# A nanobody on the strands of ThiS

The surface this nanobody covers on the sulfur carrier protein ThiS, from Mucispirillum, is made mostly of β-strands. Exposed hydrophobic side chains lie beside polar and charged ones, and the chain ends nearby in a glycine-rich tail.

Target sequence: MNVKINGENHTFNDNITLENIIKELNITINSIVAEVNGQVITKEKFSNTVIKDNDVIELIKFVGGG

Starting nanobody: QVQLVESGGGLVQAGGSLRLSCAASGSTSSIRLMGWYRQAPGKQRDFLAVISRIGSALYADSVKGRFTISRDNAKNTAYLQMNSLKVEDTAVYYCAAGLAGTDNGVYWGQGTQVTVSS

Structure prediction before any mutation:
Amino acid sequence: MNVKINGENHTFNDNITLENIIKELNITINSIVAEVNGQVITKEKFSNTVIKDNDVIELIKFVGGG
Amino acid sequence: QVQLVESGGGLVQAGGSLRLSCAASGSTSSIRLMGWYRQAPGKQRDFLAVISRIGSALYADSVKGRFTISRDNAKNTAYLQMNSLKVEDTAVYYCAAGLAGTDNGVYWGQGTQVTVSS
């Protein structure tokens, strides 16, 4: 499936979670705020957020103490 | 390039309210998230709230129910409505912007002082 992450197209297997995408991109989970199709997703929900074809994801580094 | 200017800070009595504004200028079409942080003297900068372009917001537990973030996309401005203020809310309040695209850092304003007196 195709997803847009920070403005760039990526391809992943179906049923991938937001947590797995963040890990594949080598991003530290505690250093970011995630937005999926405009919705802010709490880090507690990263593992339960299944990404769909053509989803638009924004991963923003926010430094907040760790 | 994005510049952020906070306003609306000042002195307020405990139990009172204050509304902060953060005006963004420059390449504002790249802004995805706007947020607020604060820093008390000798402390680390603490996350308070963030809001997406469609109004989806997330708050730190310490301010849930008392603070409300909003934004006006046409004006490229975010707001922080602070109610039921406590002396512990005394800090410099910083606006933050997260941009679309690759590995950009957080853009910060210069900060606005909020002082809550008992």
């Amino acid at each position: 499936m195709n997803v847009k992450i920070n403005g760039e197209n990526h391809t992943f297997n179906d049923n991938i979670t937001l947590e797995n995408i963040i890990k594949e991109l080598n991003i530290t989970i505690n250093s970011i705020v995630a937005e999926v199709n405009g919705q802010v997703i709490t880090k507690e929900k990263f593992s339960n957020t299944v990404i769909k074809d053509n989803d638009v994801i924004e991963l923003i580094k926010f430094v907040g103490g760790g | 390039q994005v510049q952020l200017v906070e306003s609306g800070g000042g002195l307020v009595q405990a139990g009172g309210s204050l509304r902060l504004s953060c005006a963004a200028s420059g390449s504002t079409s790249s802004i995805r998230l706007m947020g607020w942080y604060r820093q008390a003297p000798g402390k680390q900068r603490d996350f308070l709230a963030v809001i997406s372009r469609i109004g989806s917001a997330l708050y730190a537990d310490s301010v849930k129910g008392r603070f409300t973030i909003s934004r006006d996309n046409a004006k490229n401005t975010a707001y922080l409505q602070m109610n039921s203020l406590k002396v512990e809310d005394t800090a410099v309040y910083y606006c933050a912007a997260g941009l679309a695209g690759t590995d950009n850092g957080v853009y910060w304003g210069q900060g606005t002082q909020v002082t809550v007196s008992s």

The structures and outcomes described here are all computed, not measured. Residues are numbered sequentially along each chain, without an antibody numbering scheme. Every mutation is in the binder, and each trial is made from, and compared with, the best design so far.

At the start, the target's Phe62 is surrounded by the binder's Leu33, Tyr37, Val50, Ala96 and Val106. The binder's CDR2 loop runs along target residues Gly38 to Thr42, and its Arg32, in CDR1, forms a salt bridge with the target's Glu58.

## The hydrophobic patch and the CDR2 edge

The first trial puts isoleucine in place of Leu33, which touches the target's Val33, Glu35, Ile60 and Phe62. The variant is predicted to be about indistinguishable from the starting design, and leucine stays. Isoleucine loses Glu35 but keeps the hydrophobic partners, suggesting that this patch accepts either shape of aliphatic side chain.

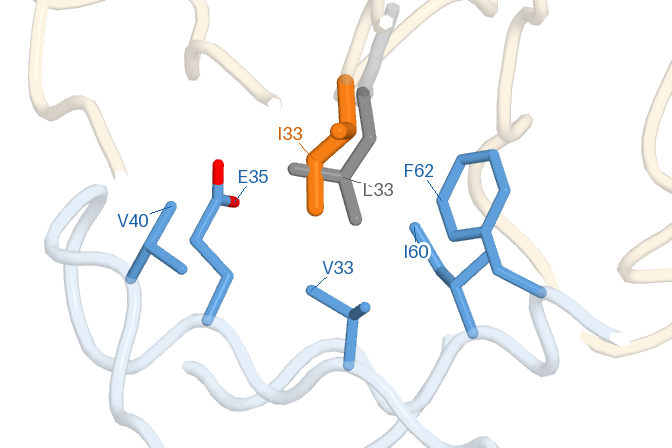
Isoleucine in place of Leu33 beside the target's Val33, Ile60 and Phe62, with the old side chain gray, the new one orange and target residues blue. Only one of the repeated predictions is pictured each time, with dashes for its possible hydrogen bonds; some don't hold up in repeat predictions, and the text doesn't count them.

The next trial combines serine in place of Leu33 with isoleucine in place of Ser52, which lies against the target's Glu35 and hydrogen-bonds to the backbone of its Gly38. Should the binder carry both, its affinity is expected to fall, and neither is kept. The complex cannot be modelled reliably. Lost hydrophobic cover at 33 or a lost polar group at 52 could be responsible.

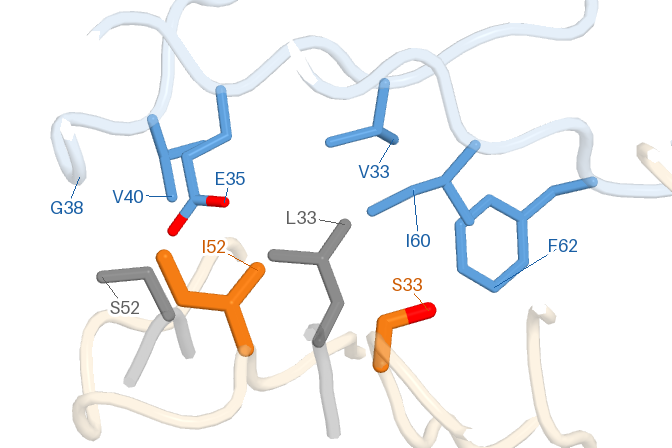
Serine in place of Leu33 and isoleucine in place of Ser52, with the target's Val33, Glu35, Gly38 and Phe62.

Glutamine is then tried in place of Leu58, a CDR2 residue resting on the target's Val40 and Thr42. This variant is thought to be better able to bind, and it becomes the best design so far. Glutamine keeps both contacts and adds a hydrogen bond to the target's Lys45, while the binder's Thr102 gains contact with target Leu59. The site seems to suit a side chain with a nonpolar stem and a polar tip.

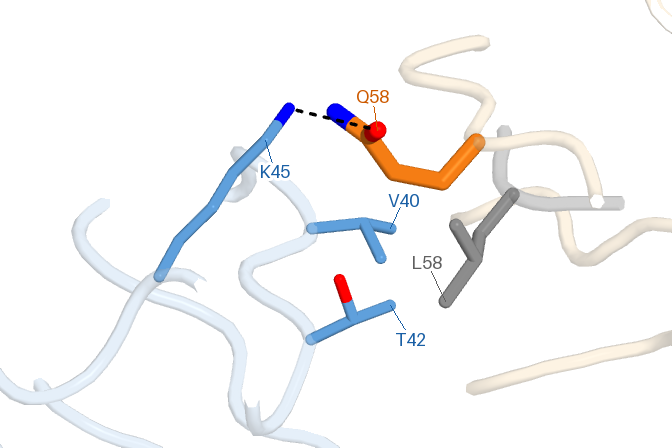
Glutamine in place of Leu58, with the target's Val40, Thr42 and Lys45.

The binder's Ser56 hydrogen-bonds to the target's Gln39 and to the backbone of its Val40. With glycine in place of Ser56, the complex is predicted to form less readily, so serine stays. Glycine only grazes those residues. The missing hydroxyl is the likely cause, perhaps along with a more flexible loop.

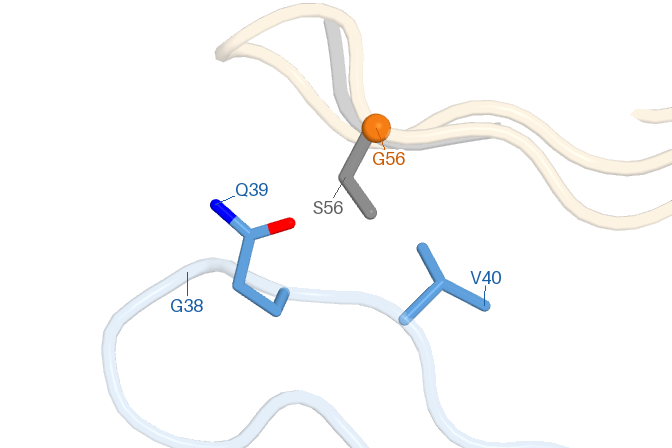
Glycine in place of Ser56, with the target's Gly38, Gln39 and Val40.

## Around the target's Phe62

Another trial puts glycine in place of Ala96, whose methyl group meets the target's Phe62. Its modelled effect is to weaken binding, and alanine is retained. Glycine scarcely reaches the ring, so the mutation probably leaves a small cavity beside it.

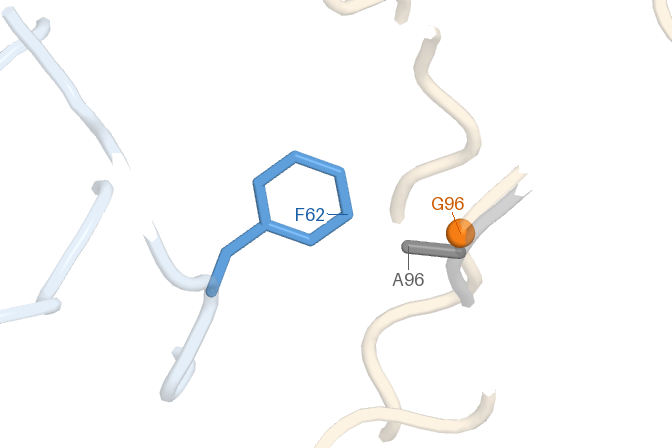
Glycine in place of Ala96, beside the target's Phe62.

Alanine in place of Gly35 comes with leucine in place of Ile51. The old residues make only marginal contact with the target's Phe62 and Val40, respectively. On this prediction, the pair makes binding no different, and it is not adopted. Ala35 now meets Phe62, while Leu51 remains peripheral. The binder's Val50 gains target Val33 and its Trp108 reaches target Phe62 and the Val63 backbone, but its Thr102 loses target Leu59. More contacts do not necessarily make a better interface.

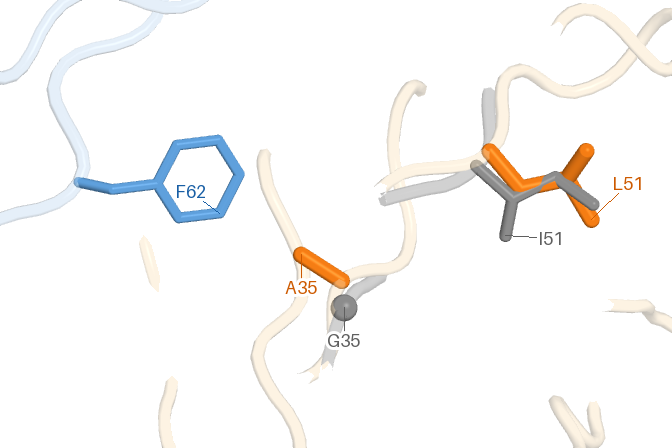
Alanine in place of Gly35 and leucine in place of Ile51, with the target's Phe62.

Next, aspartate in place of Gly35 is paired with arginine in place of Asn104, which just brushes the target's Lys61. The variant is flagged as probably a looser binder than the best design so far and is set aside. Asp35 presses against the target's Phe62, displacing the contact made by the binder's Ala96, and Arg104 hardly engages Lys61. Burying a carboxylate against an aromatic ring is a plausible cost, though the arginine may contribute.

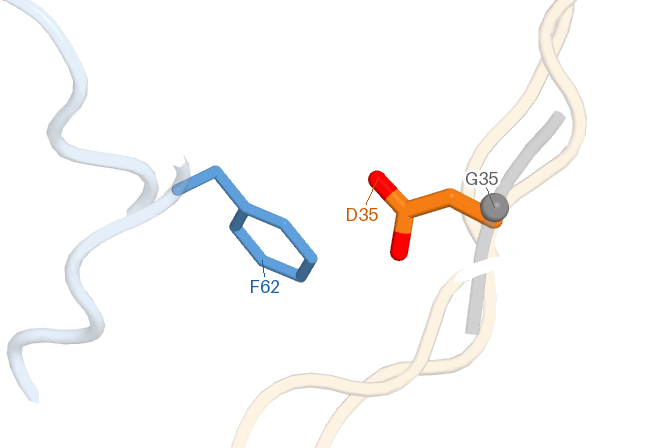
Aspartate in place of Gly35, beside the target's Phe62.

## CDR3 and the strand faces

Threonine in place of Arg53, which has little contact with the target's Glu35, is combined with arginine in place of Gly101, whose backbone hydrogen-bonds to the backbone of target Leu59 and Lys61. Should the binder carry these mutations, its predicted affinity falls, so both are dropped. Thr53 stays marginal. Arg101 lies against the target's Asn6 without the backbone bonds, and the binder's Arg32 loses its packing against target Glu58. Glycine may be what lets CDR3 approach the strand closely, although this trial does not isolate it.

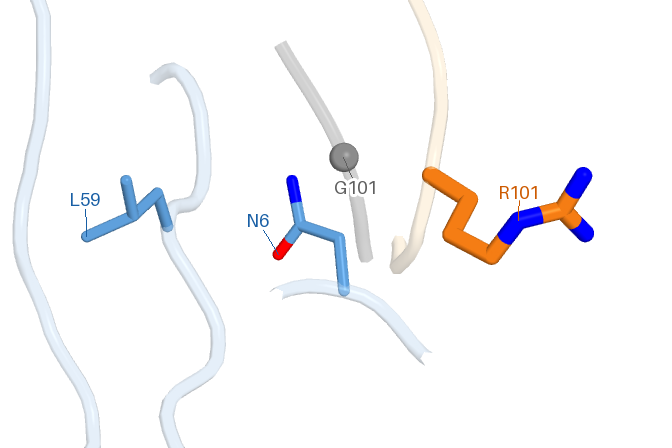
Arginine in place of Gly101, with the target's Asn6 and Leu59.

Tryptophan in place of Leu33, on the hydrophobic patch, is tried with histidine in place of Ser52, the partner of the target's Gly38 backbone. This variant is thought to be far less able to bind and is discarded. No dependable bound arrangement emerges. Either ring, or both, may be too bulky for these closely fitted positions.

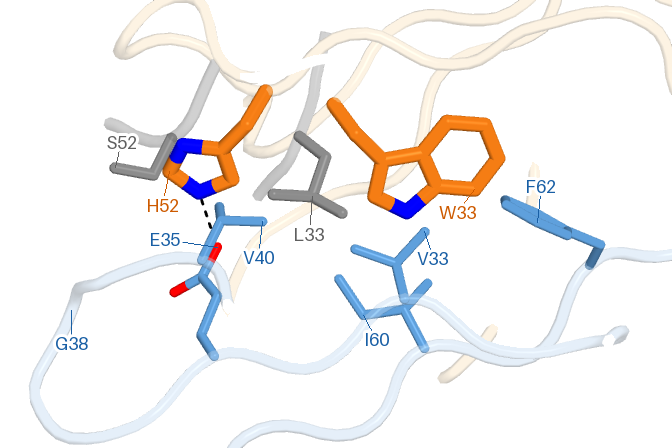
Tryptophan in place of Leu33 and histidine in place of Ser52, with the target's Val33, Glu35, Gly38 and Phe62.

In the best design so far, Thr102 touches the target's Ile27 and Leu59. With isoleucine in place of Thr102, the complex is expected to form about as readily, and threonine remains. Isoleucine keeps those partners and also reaches target Ile32. The site apparently tolerates more hydrocarbon, but the added contact brings no clear benefit.

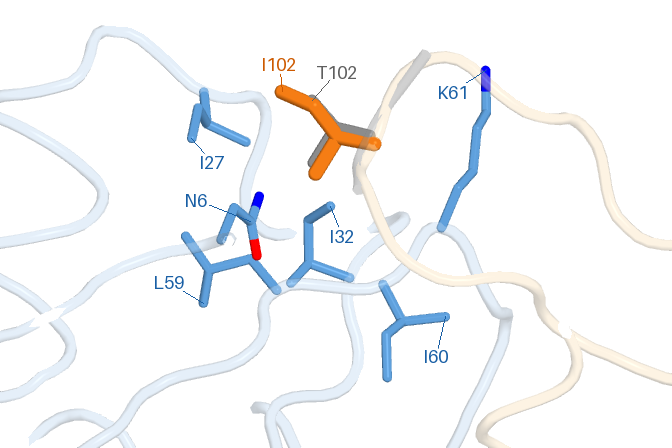
Isoleucine in place of Thr102, with the target's Ile27, Ile32 and Leu59.

## CDR2 from Glu35 to Lys45 of the target

Asparagine is now tried in place of Ser52, which hydrogen-bonds to the target's Gly38 backbone. The computed effect is to strengthen binding, and the mutation is carried forward. Asn52 preserves that bond, adds one to target Glu35, and rests against Glu35 and Val40. A compact amide seems to reach polar partners that serine cannot span. The gain comes even though the binder's Leu33 loses target Glu35 and its Lys64 comes near the like charge of target Lys45.

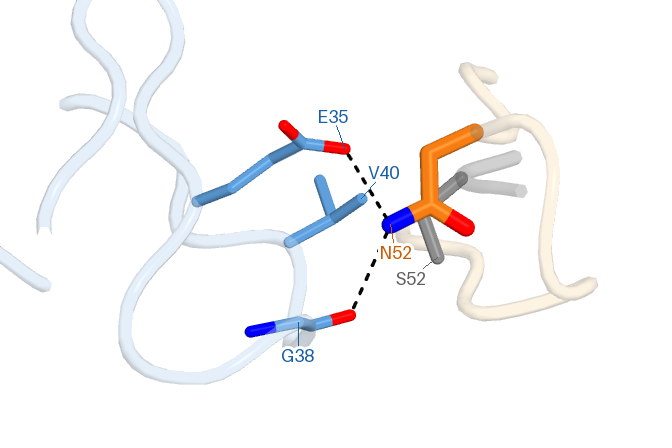
Asparagine in place of Ser52, with the target's Glu35, Gly38 and Val40.

The following trial pairs asparagine in place of Gln58 with aspartate in place of Leu99. Gln58 at this stage touches the target's Val40 and Thr42 and hydrogen-bonds to the Val40 backbone and Lys45, while Leu99 only skims target Ile60. On this prediction, binding becomes weaker, and neither mutation is kept. Asn58 retains only Thr42, and Asp99 stays at the margin. The shorter amide probably cannot reach glutamine's partners, though the new charge at 99 may also matter.

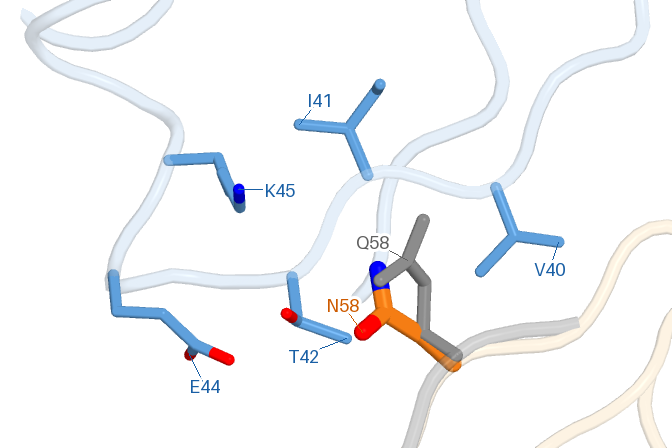
Asparagine in place of Gln58, with the target's Val40, Thr42 and Lys45.

Tyrosine then goes in place of Asn52, which links the target's Glu35 and Gly38. The variant is flagged as probably a far looser binder, so asparagine stays. The model finds no trustworthy placement for the binder. Because this mutation comes alone, it suggests that position 52 lacks room for a large ring, consistent with the earlier histidine variant.

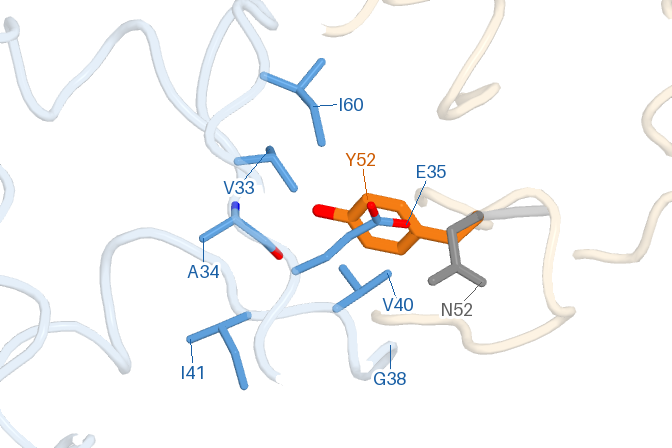
Tyrosine in place of Asn52, laid onto the earlier design's pose, with the target's Glu35, Gly38 and Val40.

Leucine in place of Gln58 returns the starting residue to the position that hydrogen-bonds to the target's Val40 backbone and Lys45. Should the binder carry it, affinity is predicted to fall sharply, and glutamine is retained. Leucine still touches Val40 and Thr42 but cannot make those bonds. The binder's Arg32 also loses its salt bridge to target Glu58, its Ser56 loses packing against target Gln39, and its Lys64 moves away from target Lys45. The effect exceeds that of the earlier opposite swap, perhaps because glutamine helps seat the loop now that it carries Asn52.

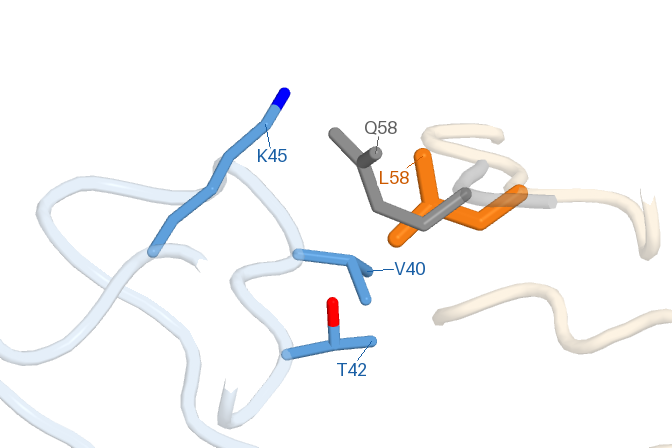
Leucine in place of Gln58, with the target's Val40, Thr42 and Lys45.

## The target's last strand and its neighbours

Phenylalanine is tried in place of Val106, a CDR3 residue touching the target's Lys61 and Phe62. This variant is thought to be better able to bind and becomes the best design so far. The ring keeps both partners and extends to target Val63. The binder's Phe47 gains contact with Gly66 in the target's tail, while its Ala96 loses target Phe62. There seems to be room here for a broad hydrophobic surface, which may compensate for that loss.

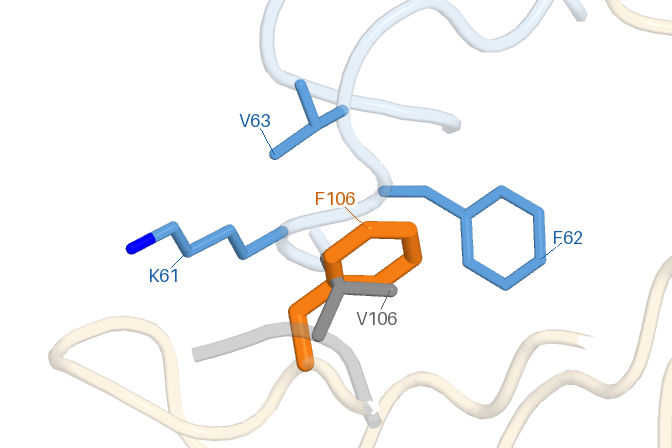
Phenylalanine in place of Val106, with the target's Lys61, Phe62 and Val63.

Glutamine in place of Arg32 is combined with leucine in place of Thr102. In the best design so far, Arg32 forms salt bridges with the target's Glu35 and Glu58 and touches its Ile60, while Thr102 only grazes target Asn6, Leu59 and Lys61. With both mutations, the complex is predicted to form more readily, and both are kept. Gln32 gives up the salt bridges but hydrogen-bonds to Glu35 and still touches Ile60. Leu102 settles against target Ile27 and Leu59, and the binder's Tyr37 loses packing against target Val63. Renewed hydrophobic contact at 102 may help, but isoleucine there made no clear difference earlier, and neither mutation can be credited alone.

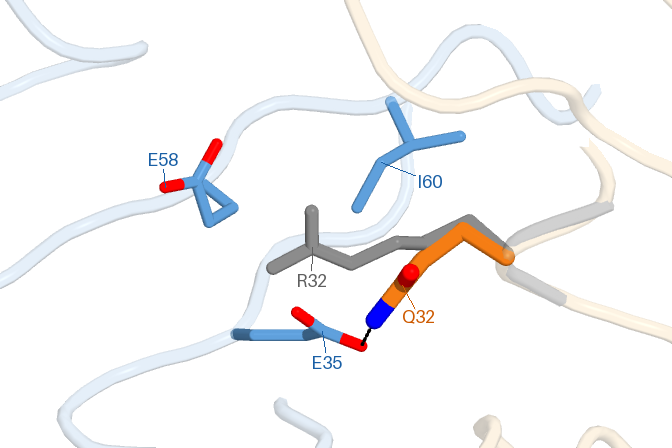
Glutamine in place of Arg32, with the target's Glu35, Glu58 and Ile60.

Aspartate is then put in place of Leu102, which lies against the target's Ile27 and Leu59. Its modelled effect is to weaken binding, so leucine stays. Asp102 makes no lasting contact with the target. A carboxylate probably prefers water to this hydrophobic spot, which threonine, isoleucine and leucine can all occupy.

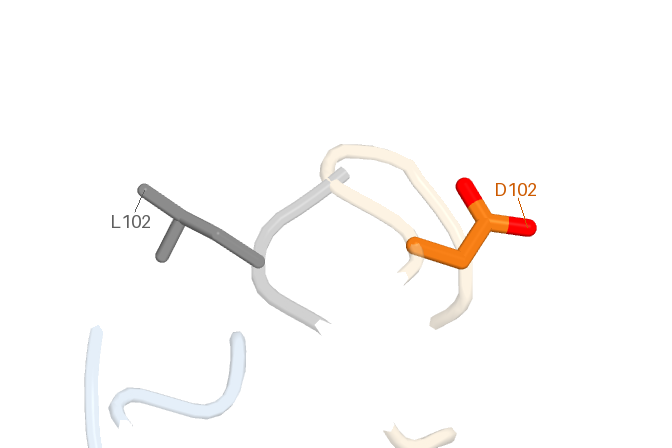
Aspartate in place of Leu102, with the old binder laid onto the new pose and no target residue close enough to be drawn.

## The interface as a whole

The best design overall carries Gln32, Asn52, Gln58, Leu102 and Phe106. It is predicted to bind far better than the starting nanobody, and its interface is modelled with confidence.

Final nanobody: QVQLVESGGGLVQAGGSLRLSCAASGSTSSIQLMGWYRQAPGKQRDFLAVINRIGSAQYADSVKGRFTISRDNAKNTAYLQMNSLKVEDTAVYYCAAGLAGLDNGFYWGQGTQVTVSS

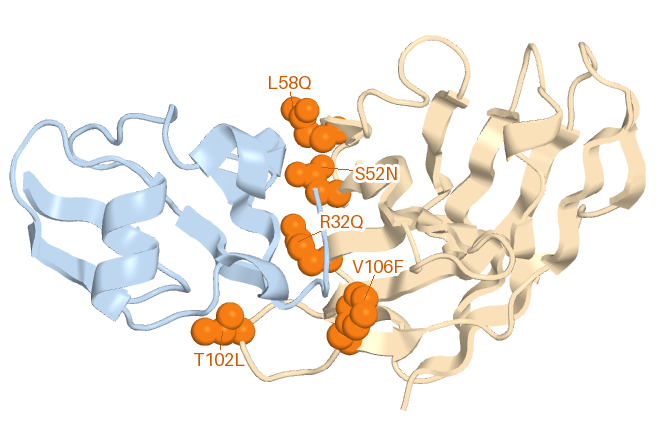
The whole final complex, with the target pale blue, the binder pale orange and side chains that differ from the start as orange spheres.

The predictions favor a binder that encloses the target's Phe62 and the neighbouring patch in hydrophobic side chains. That means leucine or isoleucine at binder position 33, alanine over glycine at 96, and phenylalanine at 106, with Tyr37 and Val50 completing the enclosure. Beside the target's Ile27 and Leu59, position 102 suits an uncharged residue with hydrocarbon to offer.

Along CDR2, they favor polar groups of the right reach: asparagine at 52 for the target's Glu35 and Gly38, serine at 56 for its Gln39 and Val40, and glutamine at 58 for its Val40 backbone and Lys45. A salt bridge from position 32 appears dispensable, at least alongside Leu102.

The clearest things to avoid are a large ring at 52, leucine at 58, glycine at 56 or 96, and aspartate at 102. Paired mutations suggest, less firmly, avoiding serine or tryptophan at 33, aspartate at 35, a shorter amide at 58, and a bulky replacement for Gly101, where CDR3 meets the target's backbone.